Scientist: The target is a YtkA-like domain-containing protein from Chloroflexota: MIRTTALFVVIGFALIGCRESAQPPTTTPEGTPQIDITVDTESTRVGDTVLIVTVTDTAGAPVDAQEIRVRADMTHAGMMPVLGQTDSGEDGRYRVPLQWSMGGSWTVTVTVVLPNGVTAEDTFDFEIES

The starting nanobody, numbered sequentially along its chain, is: QVQLVESGGGLVQAGGSLRLSCAASGRTSNIYNTGWFRQAPGKEREFVAVVLVLFGYSDYAHSVKGRFTISRDNAKNTVYLQMNSLKPEDTAVYYCAVKGPTSDGDYTVYWGQGTQVTVSS

Structure prediction before any mutation:
Amino acid sequence: MIRTTALFVVIGFALIGCRESAQPPTTTPEGTPQIDITVDTESTRVGDTVLIVTVTDTAGAPVDAQEIRVRADMTHAGMMPVLGQTDSGEDGRYRVPLQWSMGGSWTVTVTVVLPNGVTAEDTFDFEIES
Amino acid sequence: QVQLVESGGGLVQAGGSLRLSCAASGRTSNIYNTGWFRQAPGKEREFVAVVLVLFGYSDYAHSVKGRFTISRDNAKNTVYLQMNSLKPEDTAVYYCAVKGPTSDGDYTVYWGQGTQVTVSS
Repeated sequence: MIRTTALFVVIGFALIGCRESAQPPTTTPEGTPQIDITVDTESTRVGDTVLIVTVTDTAGAPVDAQEIRVRADMTHAGMMPVLGQTDSGEDGRYRVPLQWSMGGSWTVTVTVVLPNGVTAEDTFDFEIES
Repeated sequence: QVQLVESGGGLVQAGGSLRLSCAASGRTSNIYNTGWFRQAPGKEREFVAVVLVLFGYSDYAHSVKGRFTISRDNAKNTVYLQMNSLKPEDTAVYYCAVKGPTSDGDYTVYWGQGTQVTVSS
């Protein structure tokens, strides 16, 4: 559910500033990507779910992605990550099947692969009930 | 239930390579993610690698990234861990693991019995 803050910093004058809830991945060849990622889950209980990933540009228009990859981690080291993937969606919305394997706090890393090969990445937190 | 059998462990000199195998049998239809873990003497079991079986998307613990490769052969219900550039700190018992549903609707981790990897300097 949560997209907390976005930080884009426009450097120039003290009266001009941009904020973004998450910094785009630094491995992007074009520097700071001009996309936003949000994620919701159909279920917050242990077991099967579908993550709804929405990818838009800064004007809110849908962005086509070649592929969405997901890695879900519980907060402590030593737990097996849960991976998910899809290469299909429409109007910037992507359904990624995933399994919550245990109740607790999860960090979900979403990687968007764009048609030109550039990637963007963001992280999202979820609380999962047993 | 699911049964997992690891193989391919052994003794190898630093810089060498080994390939581990994890063969799954039993009720394998709901296995989506298969992983490798390891446990060195006196340490907690730690994550090594995971693969999304249907798609082949994989990821790794930071300490092994670039040296280890996880892969699968779905026709054989088998997952592999190719370990290259081995270091003495890779010495451990290696376990494969799958997460799968229980009869109560929860998920649990099913573990193999492990295979010993010893890397000498």

Colleague: Every structure and every effect on binding here is computed rather than measured.

Scientist: What does Y57E+Y107W, in CDR2 and CDR3, do?

Colleague: Predicted affinity is far lower. In the parent, our best design so far, Tyr57 lies against target Arg69 and Leu83, while Tyr107 hydrogen-bonds to target Asp48. The variant has no reliable pose, and neither swap can be blamed alone.

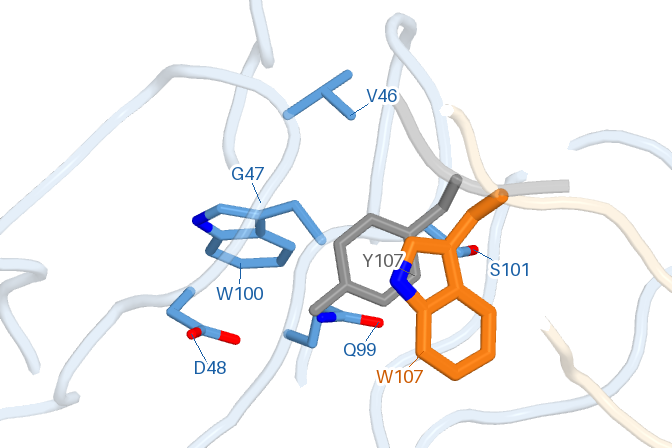
Y107W near target Gly47, Asp48, Gln99 and Ser101, with the old side chain gray, the new one orange and target residues blue. In every panel, a dashed line is a polar contact in that particular model; only those that persist from model to model count as bonds in the text.

Scientist: And N33I+V98R, in CDR1 and CDR3?

Colleague: It comes out far behind in the prediction, with no trustworthy placement. Asn33 hydrogen-bonds to the target's Leu83 backbone, which an isoleucine side chain cannot do. Val98 only grazes target Met80, and a long, charged arginine may fit poorly there.

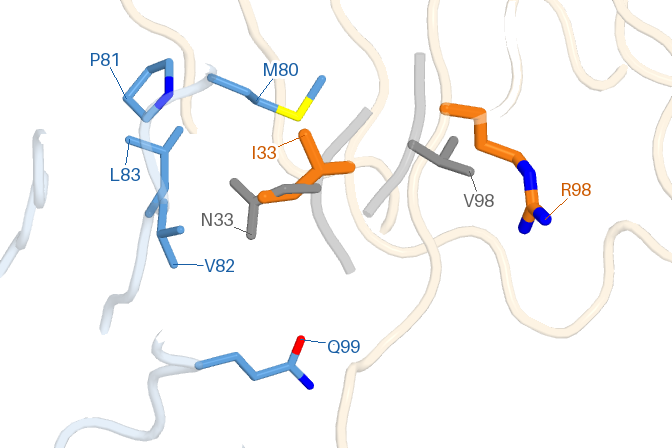
N33I+V98R near target Met80, Val82 and Leu83.

Scientist: What about L52A in CDR2?

Colleague: It is inferior by the score. Leucine reaches target Leu83 and Gly84, whereas alanine reaches only Leu83, so covering more of that strand probably helps.

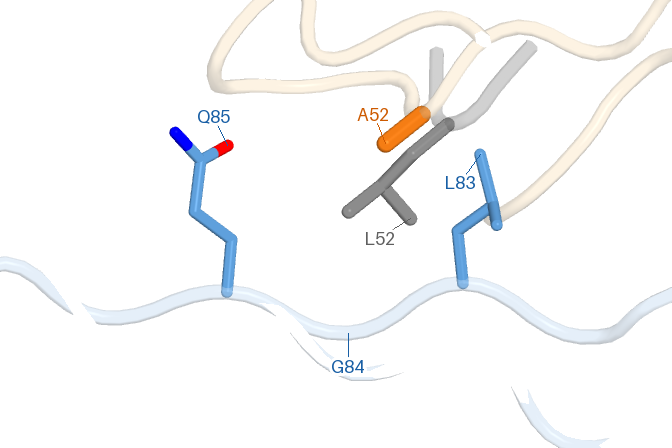
L52A beside target Leu83, Gly84 and Gln85.

Scientist: How does F55S, in the same loop, fare?

Colleague: Predicted affinity is higher, and this becomes the parent. Phenylalanine rests against target Gln85, which serine hardly reaches. That contact seems dispensable, and a small polar residue may suit this spot better.

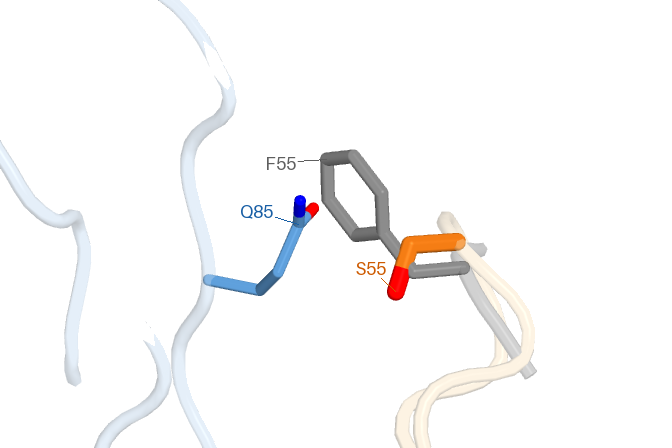
F55S beside target Gln85.

Scientist: What happens with V50T+Y107N, in CDR2 and CDR3?

Colleague: It falls far behind in the prediction. Val50 touches target Met80, Pro81 and Leu83, but threonine keeps only Leu83. Asn107 retains target Ser101 and loses Gly47. The binder's Asn33 also loses its hydrogen bond to target Leu83, bonding to Pro81 instead. Thinner packing may be the cost.

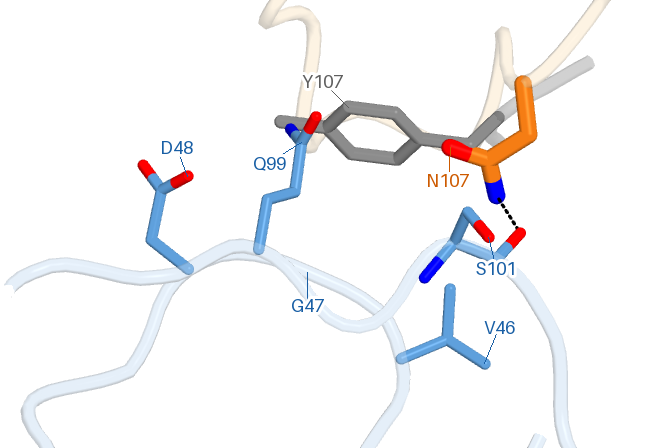
Y107N near target Gly47 and Ser101.

Scientist: And N33Q+Y107F?

Colleague: Predicted affinity is lower. Gln33 keeps the bond to the target's Leu83 backbone and adds one to Pro81, while Phe107 trades target Gly47 and Ser101 for Gln99. However, the binder's Lys99 loses its hydrogen bonds to target Met80 and Ser101, perhaps outweighing the gain.

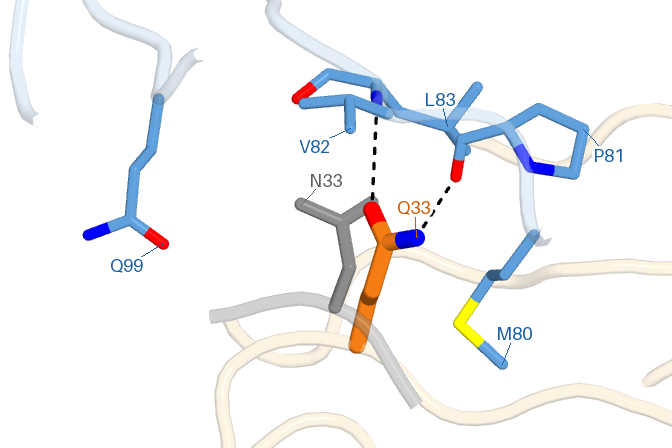
N33Q beside target Met80, Pro81 and Leu83.

Scientist: What does Y57M give?

Colleague: A variant that is inferior by the score. Methionine keeps target Arg69 but exchanges Leu83 for Gln85. A flat ring may span Arg69 and Leu83 better than a flexible chain does.

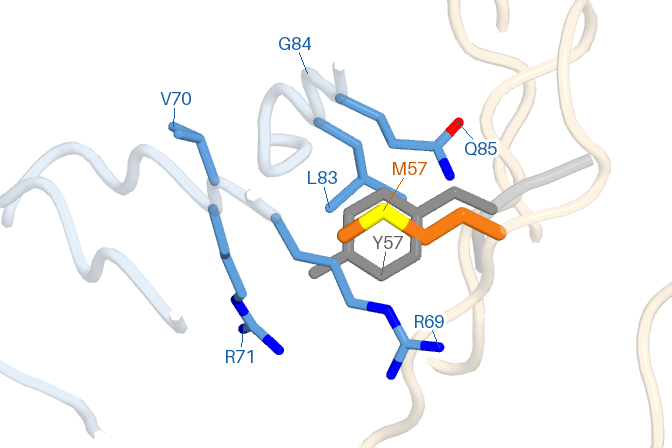
Y57M among target Arg69, Leu83 and Gln85.

Scientist: How about V50I+Y57I?

Colleague: Predicted affinity is much lower, and the pose is uncertain. Both parent residues touch target Leu83. Isoleucine adds bulk at 50 and removes the ring at 57, and either could spoil that fit.

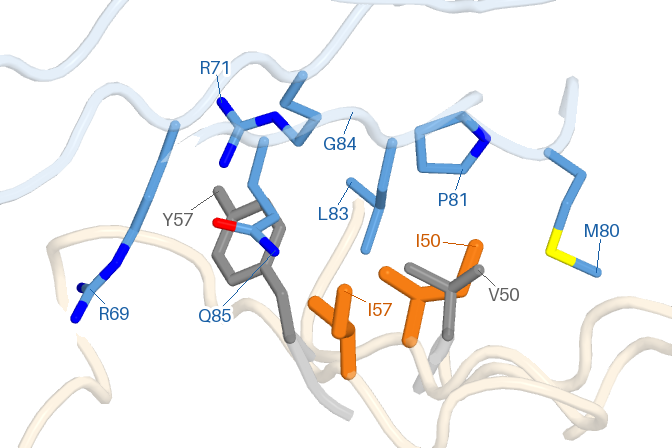
V50I+Y57I near target Arg69, Met80, Pro81 and Leu83.

Scientist: And Y57G+V98F?

Colleague: That pair is far inferior by the score, with no dependable pose. Glycine removes the side chain that covers target Arg69 and Leu83, while phenylalanine adds bulk where valine just brushes target Met80. Their effects can't be separated.

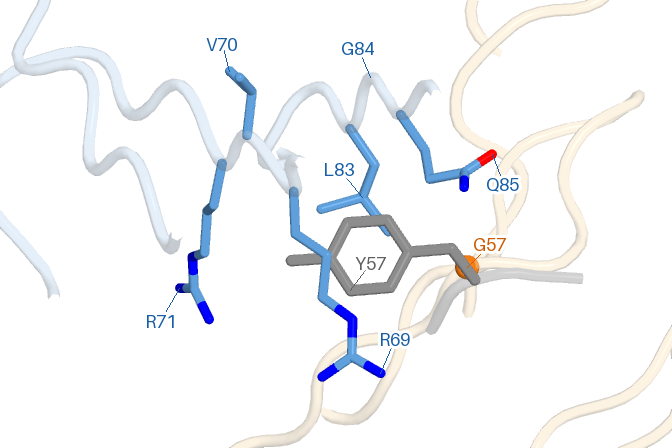
Y57G, laid onto the parent's pose, near target Arg69 and Leu83.

Scientist: What about S58I in CDR2?

Colleague: The prediction puts it far behind. Ser58 scarcely meets target Leu83, and the variant can't be placed reliably, so the contacts don't explain the drop.

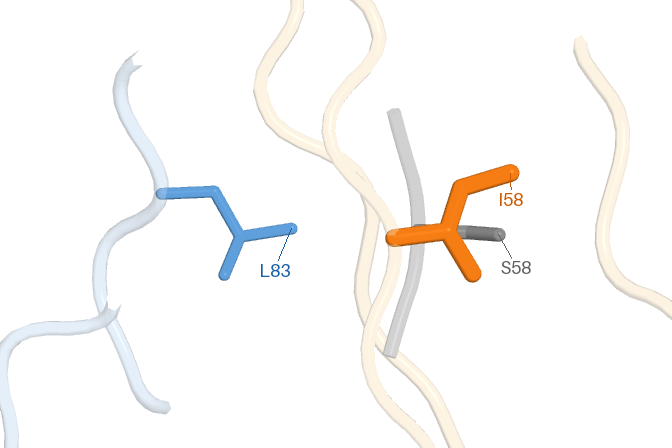
S58I, laid onto the parent's pose, near target Leu83.

Scientist: What comes of A97L+K99D, both in CDR3?

Colleague: It comes out ahead in the prediction, and both swaps carry forward. Leu97 settles against target Met80, which alanine hardly reaches. Asp99 still touches target Ser101 but gives up lysine's hydrogen bonds and its packing with Met80 and Val82. Better hydrophobic cover of the methionine may compensate, though neither swap is isolated.

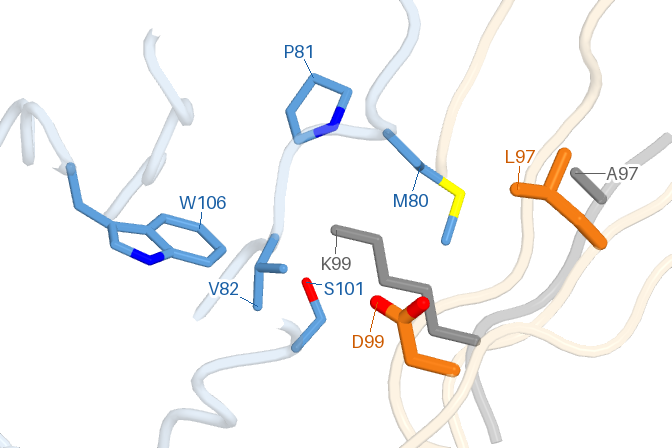
A97L+K99D near target Met80, Val82 and Ser101.

Scientist: And V50T by itself?

Colleague: Predicted affinity is far lower. Like valine, threonine touches target Met80 and Leu83, though the binder's Asn33 loses its packing with Leu83. The two side chains have similar shapes, so a hydroxyl in a greasy patch is the likely problem.

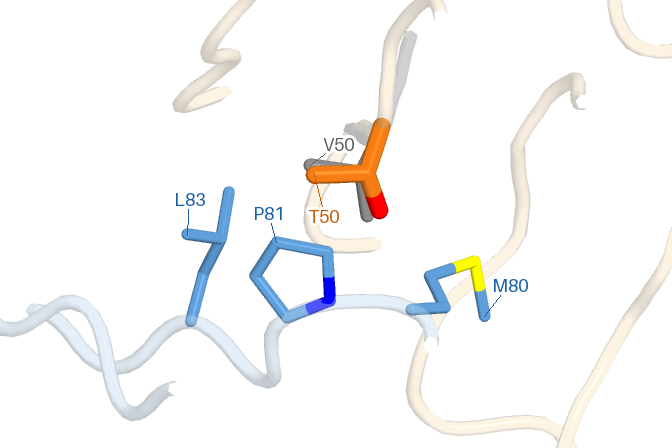
V50T beside target Met80, Pro81 and Leu83.

Scientist: What does N33Q+Y107F do on this parent?

Colleague: It is superior by the score and becomes the parent. Gln33 meets target Met80 and bonds to the backbone of both Pro81 and Leu83, where asparagine bonds only to Leu83. Phe107 gives up the bond to target Asp48 and rests on Gln99 and Ser101. The binder's Tyr32 also gains a bond to the target's Leu83 backbone. With Lys99 already replaced, its bonds are no longer there to lose, which may explain the reversal.

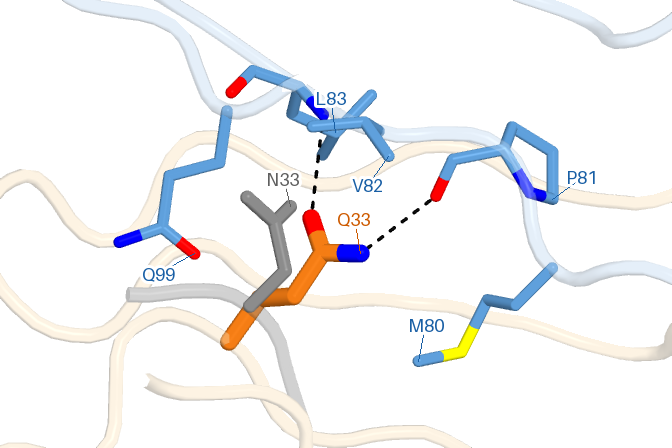
N33Q near target Met80, Pro81, Val82 and Leu83.

Scientist: How does G35P+D99N, in CDR1 and CDR3, compare?

Colleague: It comes out behind in the prediction. Pro35 makes fuller contact with target Met80 than glycine does, and Asn99 touches it as aspartate does. But the binder's Gln33 and Phe47 lose their packing on that methionine, suggesting a disturbed fit around it.

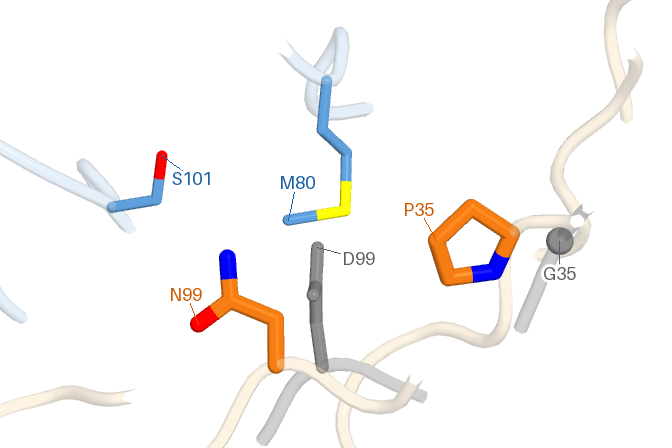
G35P+D99N near target Met80 and Ser101.

Scientist: And Y57F?

Colleague: Predicted affinity is about the same, so the parent keeps tyrosine. Both rings contact target Arg69, Leu83 and Gln85, suggesting that the hydroxyl adds little.

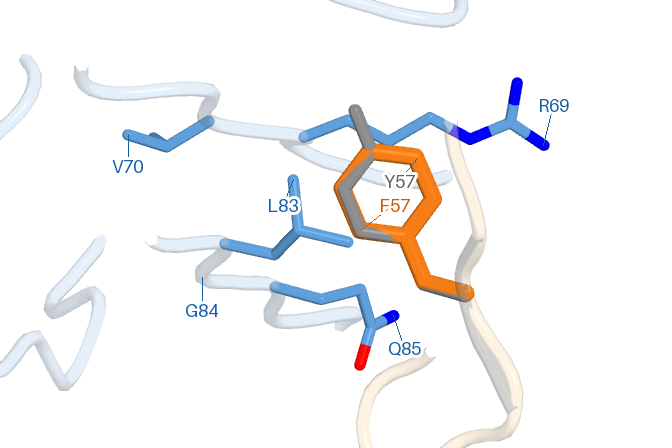
Y57F, with the parent laid onto the new pose, near target Arg69, Leu83 and Gln85.

Scientist: What about V50I+L52F?

Colleague: By the score it is far inferior, and no reliable pose emerges. Val50 and Leu52 both sit against target Leu83, so enlarging them may crowd that strand.

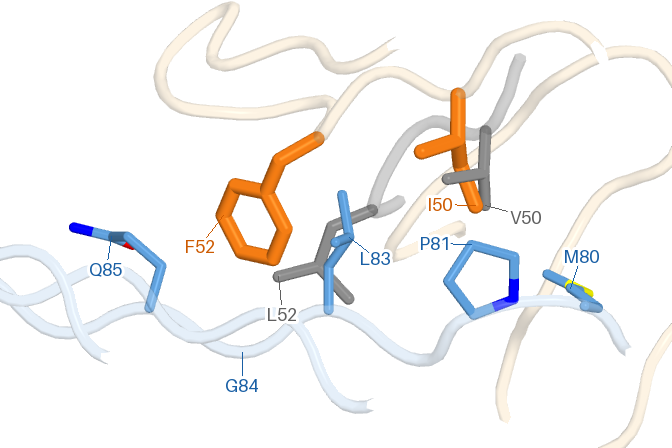
V50I+L52F near target Met80, Leu83 and Gly84.

Scientist: And Y57Q+D59Y, both in CDR2?

Colleague: Predicted affinity is much lower, with the placement uncertain. The swaps remove the ring at 57 and the charge behind Asp59's salt bridge to target Arg71. Either loss could matter.

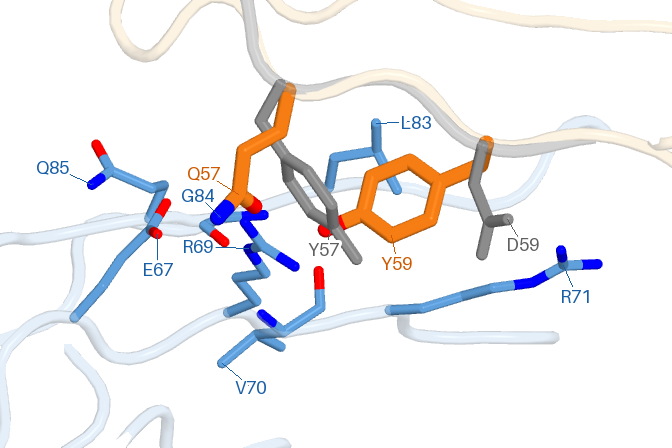
Y57Q+D59Y, laid onto the parent's pose, near target Arg69, Arg71 and Leu83.

Scientist: Which design is best overall?

Colleague: The one carrying N33Q+F55S+A97L+K99D+Y107F. It comes out far ahead of the start in the prediction, with a confidently modelled interface: QVQLVESGGGLVQAGGSLRLSCAASGRTSNIYQTGWFRQAPGKEREFVAVVLVLSGYSDYAHSVKGRFTISRDNAKNTVYLQMNSLKPEDTAVYYCLVDGPTSDGDFTVYWGQGTQVTVSS

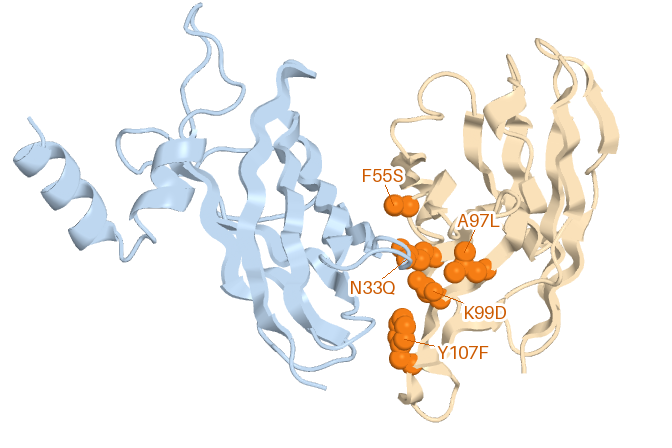
The final complex, with the target pale blue, the binder pale orange and side chains that differ from the start as orange spheres.

Scientist: What does this target want from a binder?

Colleague: The predictions favor close hydrophobic packing around target Met80 and Leu83. The binder's Leu97 and framework Phe37 and Phe47 meet the methionine, Leu52 and Tyr57 cover the leucine, and Val50 touches both. Valine is favored at 50, leucine at 52 and an aromatic ring at 57, while serine does better than phenylalanine at 55.

Polar contacts surround that core. The binder's Tyr32 and Gln33 hydrogen-bond to the target's backbone, and Asp59 pairs with target Arg71. Gln33 and Phe107 are favored as a pair only once Leu97 and Asp99 are present, so a swap's value can depend on its neighbors.

The predictions argue against a hydroxyl at 50, shrinking 52 to alanine, losing the ring at 57 and isoleucine at 58. Extra bulk at 50, 52 or 98 and loss of the acid at 59 also look unfavorable, though that evidence comes only from paired swaps.